# Shaping a nanobody against SarZ

The target, the HTH-type transcriptional regulator SarZ from Cytophagales: MTNLKEDPGFQFYVASRLISQAYREPLEELGLTYPQYLVMLVLWEKDGQMVSQIGEKLQLDSGTLTPLLKRLESVNLVKRVRSEVDERKVEIELTYPGKSLQSKAQHITEKINGFFNTWDEKQFNQLNLFMEKLINDFKPNLK

The starting binder, a 112-residue nanobody: EVQLVESGGGLVQAGGSLRLSCVASGITLGGKIMAWYRQPPGNERDWVATIVFDITSYADSVKGRFTVSRDNAKNTLYLQMNSLEPEDTATYYCWDLFNDIWGQGTLVTVSS

Modelled complex:
């Protein structure tokens, strides 16, 4: 029998569920779902990206990403703009309301960061390195 | 459990004004990000206006004539429509992004 506390798959499942729960109230107050929030985070960091670039950063395929973008466009948080470099390509840009929403989202970062108050910088950096390795090891084997 | 109810539609002559209301029924919405759409007879729904917290935005066809506002105490979204034109004839819907719900609509008819 597998010891669940020694099973990384089970531990990740529990951690992911708890982290999602921590986002629920702040995201409801912001008015975005978690996937919508992630799209906005990518654009707040760098505005004007192609759908493929956003998908690569979020590890999402176009079938998942396109409906998210349509929802955000439907409320004028983002807009689709034809690229000046390659007119076949569509870039996603923030609107003024989309840019202004970033300030309302700051409290989410603060609240989530508070859960790591007992972690020192080294522990937090190690966590990120382990997560990156986990993602990289699983990703090629599941495609 | 959450419903949006639009009201305030009716028949008005060109140049007139109407104010539409969208009230959440049941429980209070977290409706920070909401929009007005309209569907002209026989056509698709068109975006009219959006409110994101305090920030508003408008379709070009209604800028300067329509104003969206919100009364948080009444949990009500408003659309003030001035200088109405026959082209504004449509069923008007409010929509809440977070809950992904539409109201049933209120008909506005602008006669020439």
């Amino acid at each position: 029998m597998t010891n669940l506390k020694e099973d990384p798959g089970f531990q990740f499942y529990v951690a992911s569920r708890l982290i999602s729960q921590a986002y629920r109230e702040p995201l409801e107050e912001l008015g975005l779902t978690y996937p919508q929030y992630l799209v906005m985070l990518v654009l707040w960091e760098k505005d004007g990206q192609m759908v493929s670039q956003i998908g690569e950063k979020l590890q999402l395929d176009s079938g998942t990403l396109t409906p998210l973008l349509k929802r955000l466009e439907s409320v004028n948080l983002v807009k689709r703009v034809r690229s000046e470099v390659d007119e076949r390509k569509v870039e996603i840009e923030l609107t003024y309301p989309g840019k202004s929403l970033q300030s309302k989202a700051q409290h989410i970062t603060e609240k989530i960061n508070g859960f790591f108050n007992t972690w020192d910088e080294k522990q937090f950096n190690q966590l990120n390195l382990f997560m990156e390795k986990l993602i990289n090891d699983f990703k090629p084997n599941l495609k | 459990e959450v419903q949006l109810v639009e009201s305030g539609g009716g028949l008005v002559q060109a140049g007139g004004s109407l104010r539409l209301s969208c009230v959440a029924s049941g429980i209070t919405l977290g409706g920070k990000i909401m929009a007005w759409y309209r569907q002209p007879p026989g056509n698709e729904r068109d975006w009219v206006a959006t409110i994101v917290f305090d920030i508003t935005s408008y379709a070009d066809s209604v800028k300067g004539r329509f104003t969206v506002s919100r009364d948080n105490a009444k949990n009500t979204l408003y659309l003030q429509m001035n200088s109405l034109e026959p082209e504004d004839t449509a069923t008007y819907y409010c929509w809440d992004l977070f809950n992904d719900i539409w109201g049933q609509g209120t008909l506005v008819t602008v006669s020439s």

The site on SarZ is mostly helical. It combines nonpolar residues (L30, L32, V75, L77, P97, L101) with polar and charged ones (R71, S74, N76). The nanobody meets it with all three variable loops, CDR1 to CDR3, and with framework residues Y37 and W47.

Every structure and binding outcome here is a computer prediction, not a measurement. Residues are numbered sequentially along each chain, not by an antibody scheme, and each trial is made from and compared with the best design so far.

## Trial 1: F98Y

What does adding a hydroxyl to the binder's F98, in CDR3, do?

Result: Predicted binding is essentially unchanged, and F98 stays. Both rings lie against target E28, G31 and L32, and the hydroxyl gains no hydrogen bond with SarZ.

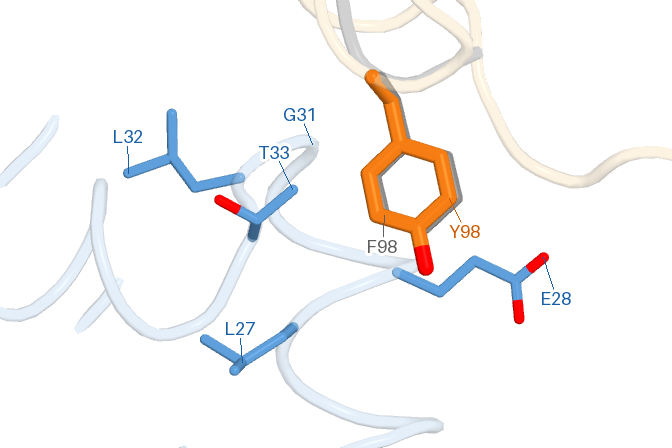
F98Y beside target E28, G31 and L32, with the old side chain gray, the new one orange and target residues blue. Each close-up shows one of several predicted models, with close polar atoms joined by dashes; only those that persist from model to model count as bonds in the text.

## Trial 2: S57N

How does asparagine compare with serine at CDR2 position 57?

Result: Predicted binding is sharply reduced, so S57 stays. Serine hydrogen-bonds to target N76, whereas the variant cannot be placed reliably on SarZ. The longer amide may not fit where the small hydroxyl does.

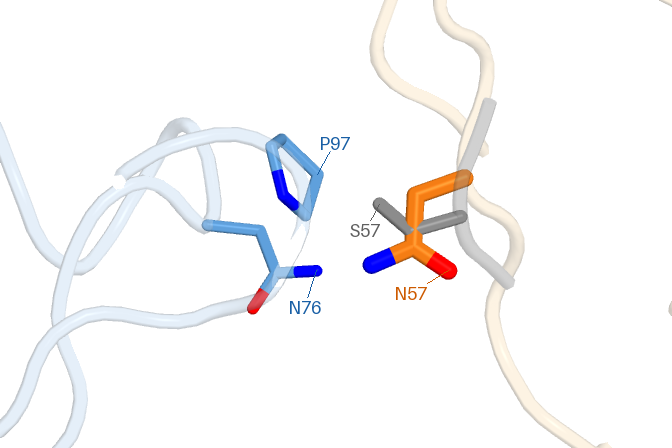
S57N with target N76 and P97.

## Trial 3: L97Y

What happens when CDR3's L97 becomes tyrosine?

Result: Predicted binding holds about level, and L97 is kept. Leucine rests on target R71 and V75. Tyrosine retains both, adding hydrogen bonds with target Q36 and R71. Contacts shift elsewhere too, and losses at binder V52 and I55 may offset the gains.

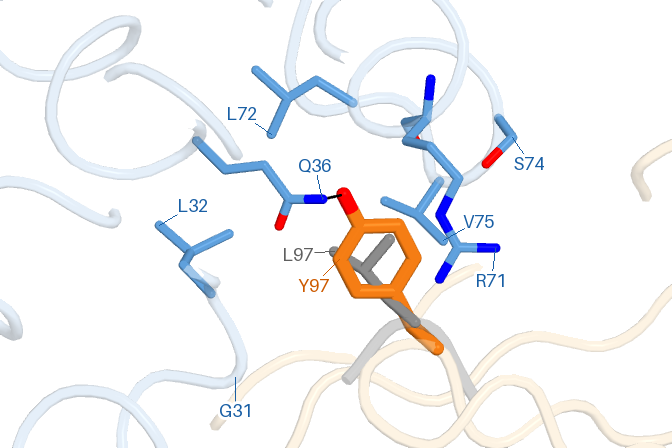
L97Y among target Q36, R71 and V75.

## Trial 4: N99L

Does a nonpolar side chain at CDR3 position 99 make a difference?

Result: There is little change in predicted binding, so N99 remains. Neither residue touches SarZ consistently, which may explain the tolerance, although binder K32 and L97 pick up contacts with target G31 and Q36, respectively.

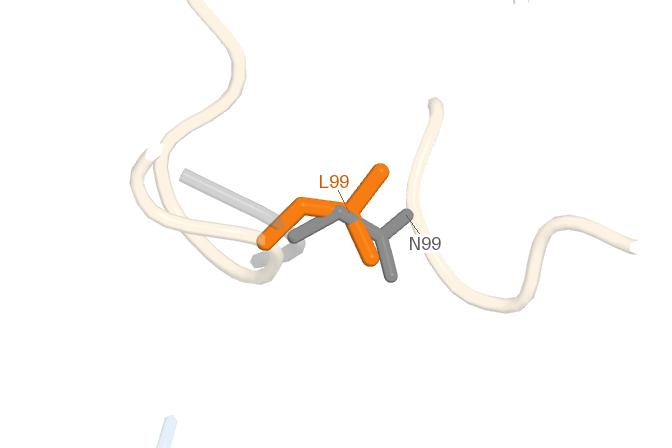
N99L, with no target residue near enough to draw.

## Trial 5: F53H

What follows from giving CDR2 position 53 a smaller, polar ring?

Result: Predicted binding is about the same, and F53 stays. Phenylalanine touches target L30, L101 and K104. Histidine gives up L101 but hydrogen-bonds to the L30 backbone, while binder K32 gains a salt bridge with target E28. The trade appears even.

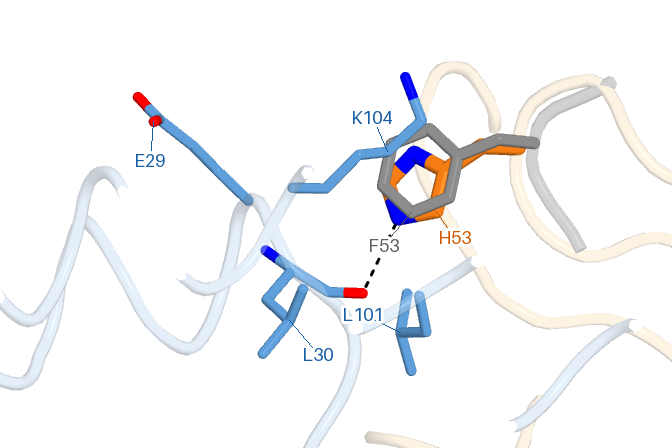
F53H beside target L30, L101 and K104.

## Trial 6: G30R

How does the design respond to arginine in place of CDR1's G30?

Result: The variant is expected to be a weaker binder and is dropped. Neither residue holds a steady contact with SarZ, but binder V52 loses target L77 and P97. Glycine may permit a loop shape that arginine disturbs, though the contacts do not establish this.

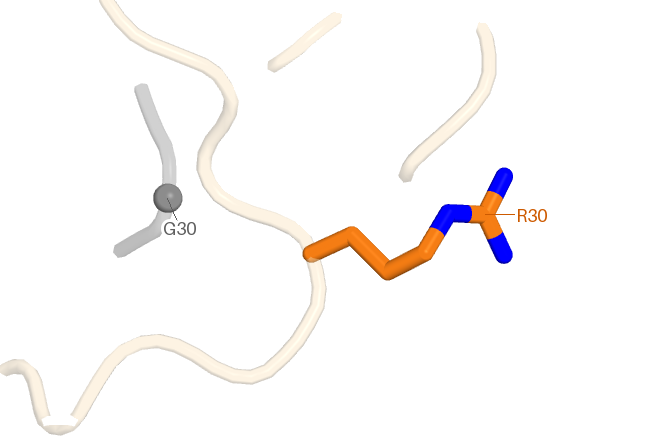
G30R, with the old binder laid onto the new pose and no target residue close enough to show.

## Trial 7: F53A

What if the binder's F53 is trimmed to alanine?

Result: Predicted binding is greatly reduced, and F53 is retained. The variant has no dependable modelled position on SarZ. A methyl group probably cannot cover the surface that the ring covers on target L30, L101 and K104.

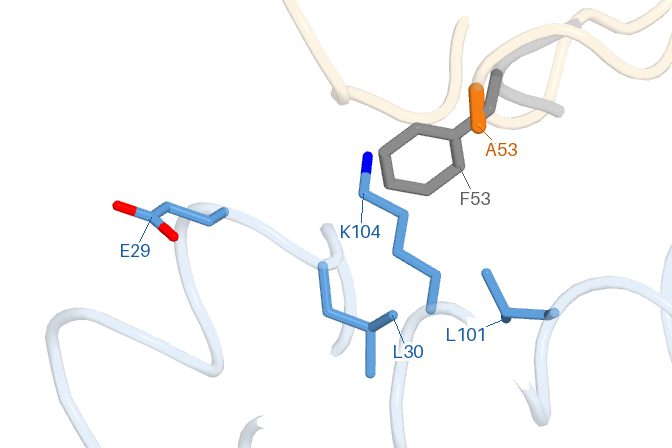
F53A with target L30, L101 and K104.

## Trial 8: I33W

How does tryptophan fare at CDR1 position 33?

Result: A much weaker binder is expected, so I33 stays. Isoleucine nestles among target G31, L32, V75, L77 and L101. With tryptophan, no convincing complex emerges, suggesting that this nonpolar patch lacks room for a double ring.

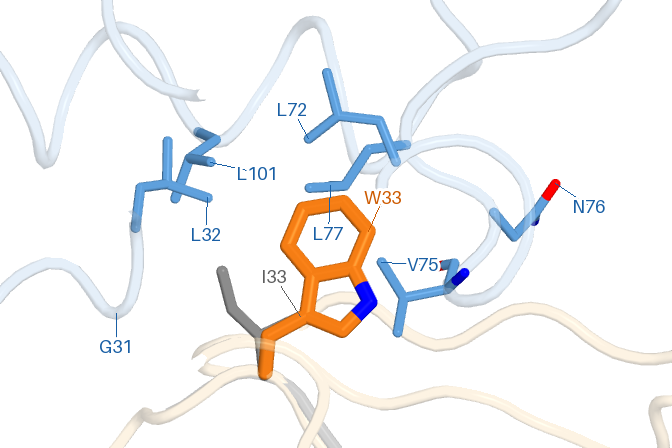
I33W laid onto the earlier design's pose, among target G31, L32, V75, L77 and L101.

## Trial 9: D100G

What is the effect of removing the side chain of CDR3's D100?

Result: Predicted binding is improved, and D100G is carried forward. Aspartate forms a salt bridge with target R71, which glycine only grazes. Meanwhile, binder W95 loses its contact with target V75 and gains a hydrogen bond to target S74. Removing aspartate may let CDR3 settle differently, and a salt bridge can be worth little when its charges must shed water to pair.

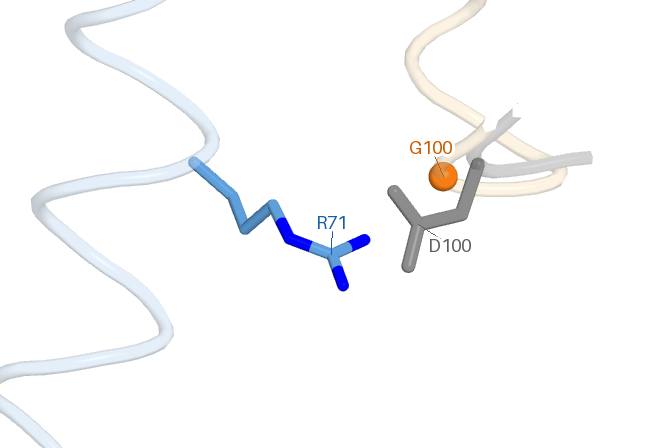
D100G next to target R71.

## Trial 10: T50S

Does it matter if CDR2's T50 loses a methyl group?

Result: This variant is expected to be a stronger binder and becomes the best design so far. Like threonine, serine touches target V75 and hydrogen-bonds to its backbone. Binder A35 now reaches V75 and binder L97 reaches target Q36, while binder V52 loses target L101. The smaller residue may allow a closer fit around V75.

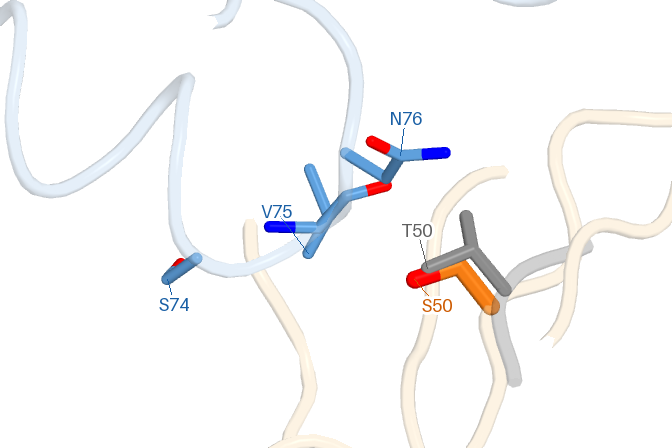
T50S with target S74, V75 and N76.

## Trial 11: F98N

What does an amide do in place of the ring at binder position 98?

Result: Predicted binding is reduced, so F98 remains. Asparagine keeps target G31 but loses E28 and L32. Since tyrosine is tolerated, a broad ring seems to be what suits this surface.

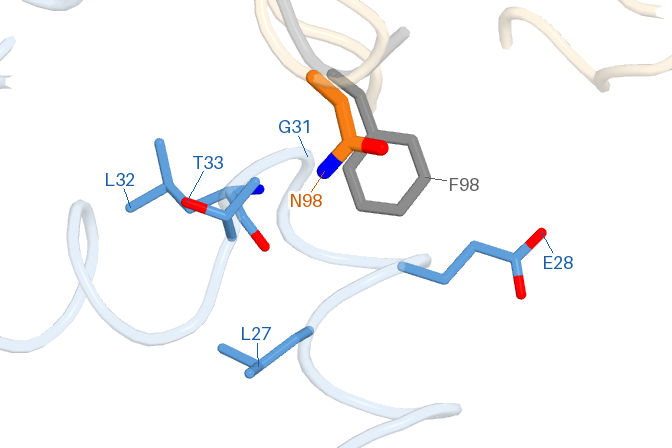
F98N near target E28, G31 and L32.

## Trial 12: F53H

How does histidine at position 53 behave in a binder carrying D100G and T50S?

Result: The replacement improves predicted binding and is adopted. Histidine again touches target L30 and K104, exchanging L101 for a hydrogen bond to the L30 backbone. Binder I33 also loses L101. Histidine's contacts match those in trial 5, so they do not explain the different outcome. The intervening replacements may position the ring more favorably, but neither can be singled out.

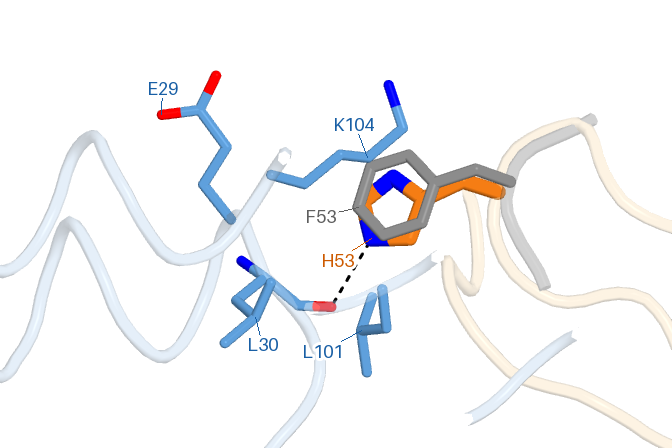
F53H with target E29, L30, L101 and K104.

## Trial 13: G100E

What happens with glutamate at binder position 100?

Result: Predicted binding is effectively unchanged, and G100 stays. Where glycine only brushes target R71, glutamate lies against it and restores the salt bridge. Negative charge is thus tolerated, so the gain in trial 9 probably reflects something particular to aspartate, such as its shorter reach.

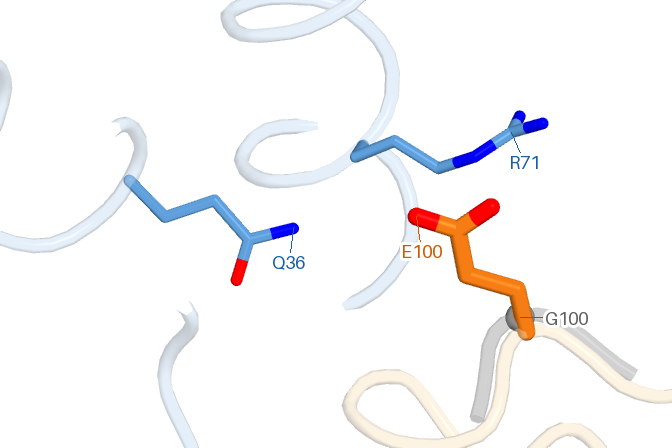
G100E beside target Q36 and R71.

## Trial 14: I33F

How does a single aromatic ring compare with the binder's I33?

Result: Predicted binding is severely reduced, and I33 is kept. Isoleucine contacts target G31, L32, V75 and L77, while the variant's placement is uncertain. As with tryptophan, the likely cause is a rigid ring too bulky for the space.

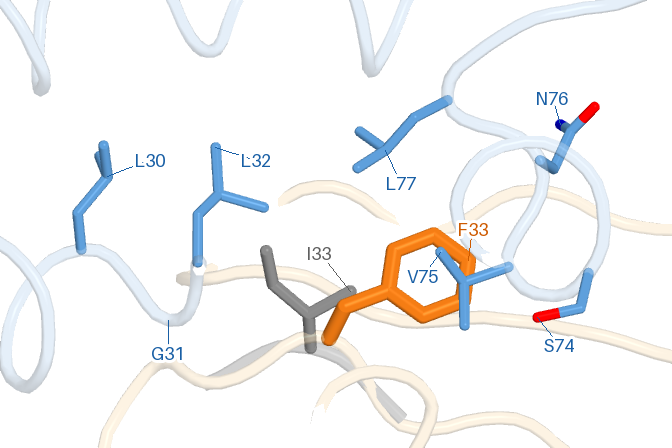
I33F laid onto the earlier design's pose, among target G31, L32, V75 and L77.

## Trial 15: K32F

What if CDR1's K32 becomes phenylalanine?

Result: The variant is expected to be a far weaker binder, so K32 stays. Lysine leans on target L30, whereas phenylalanine contacts E29 instead. A flexible, positive side chain plausibly suits the area around the target's acidic E28 and E29 better than a nonpolar ring.

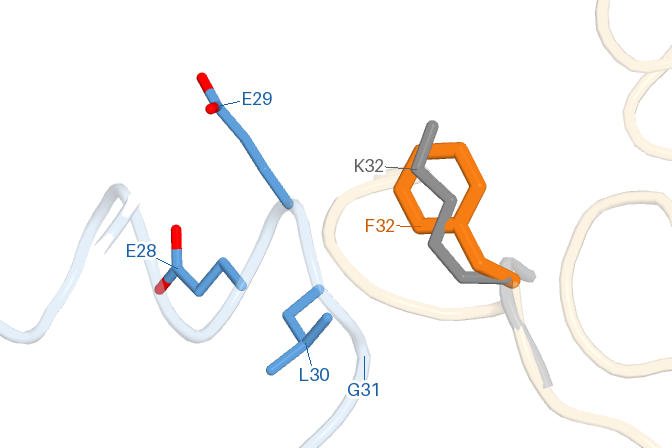
K32F with target E28, E29, L30 and G31.

## Trial 16: I55V

Does shortening CDR2's I55 by one carbon change anything?

Result: Predicted binding barely moves, and I55 remains. Both branched side chains sit against target Y96 and P97, so the extra carbon appears dispensable.

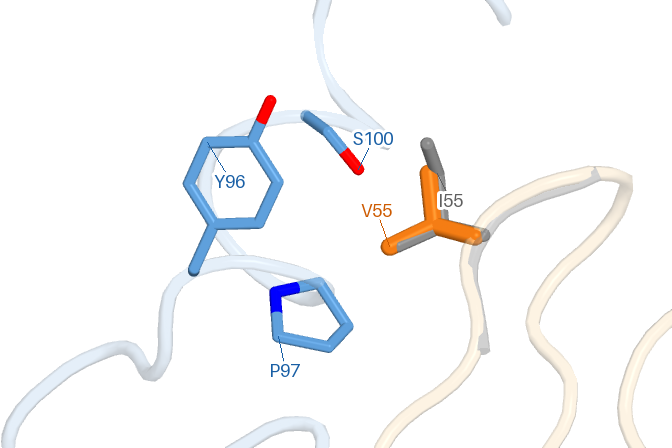
I55V beside target Y96, P97 and S100.

## Trial 17: G100S

How does serine compare with glycine at binder position 100?

Result: The two are similar in predicted binding, and G100 is retained. Each only skims target R71, and the tie suggests that glycine's unusual flexibility is not required.

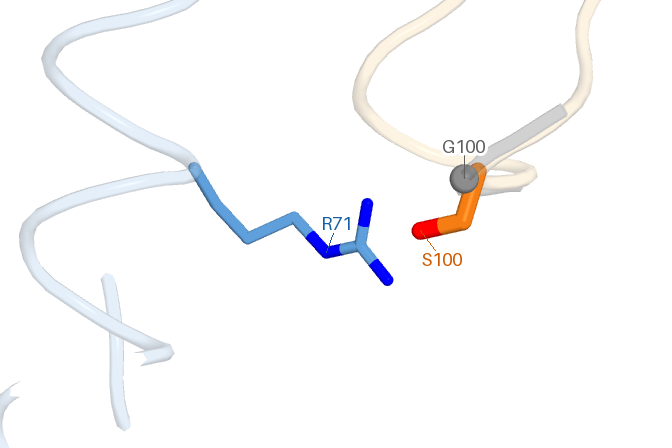
G100S near target R71.

## T50S, F53H and D100G together

The overall best design carries these three replacements. Its interface is modelled with confidence, and it is expected to be a much stronger binder than the starting nanobody.

Its sequence: EVQLVESGGGLVQAGGSLRLSCVASGITLGGKIMAWYRQPPGNERDWVASIVHDITSYADSVKGRFTVSRDNAKNTLYLQMNSLEPEDTATYYCWDLFNGIWGQGTLVTVSS

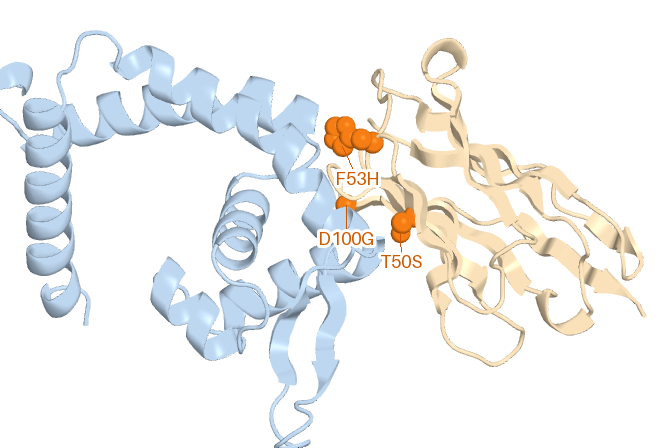
The whole final complex, with SarZ pale blue, the nanobody pale orange and the replacements T50S, F53H and D100G as orange spheres.

## What SarZ wants from a binder

The predictions favor compact side chains around target V75, N76 and L77. On the binder, that means isoleucine at 33, serine at 50 bonding to the V75 backbone, and serine at 57 bonding to N76. Binder Y37, W47, V52 and W95 also line the interface, though no trial tests them.

Rings are favored along the target's E28 to L32 stretch: phenylalanine or tyrosine at binder position 98, and at 53 a ring that, with S50 and G100 present, is preferably histidine. Nearby, binder position 32 does much better with lysine than with phenylalanine.

Other binder positions allow more freedom: 55 accepts valine, 97 tyrosine and 99 leucine. Glycine, serine and glutamate serve about equally at 100, where a salt bridge to target R71 brings no evident advantage.

The predictions argue against aromatic residues at binder positions 32 and 33, asparagine at 57, arginine at 30, aspartate at 100, and removing the ring at 53 or 98.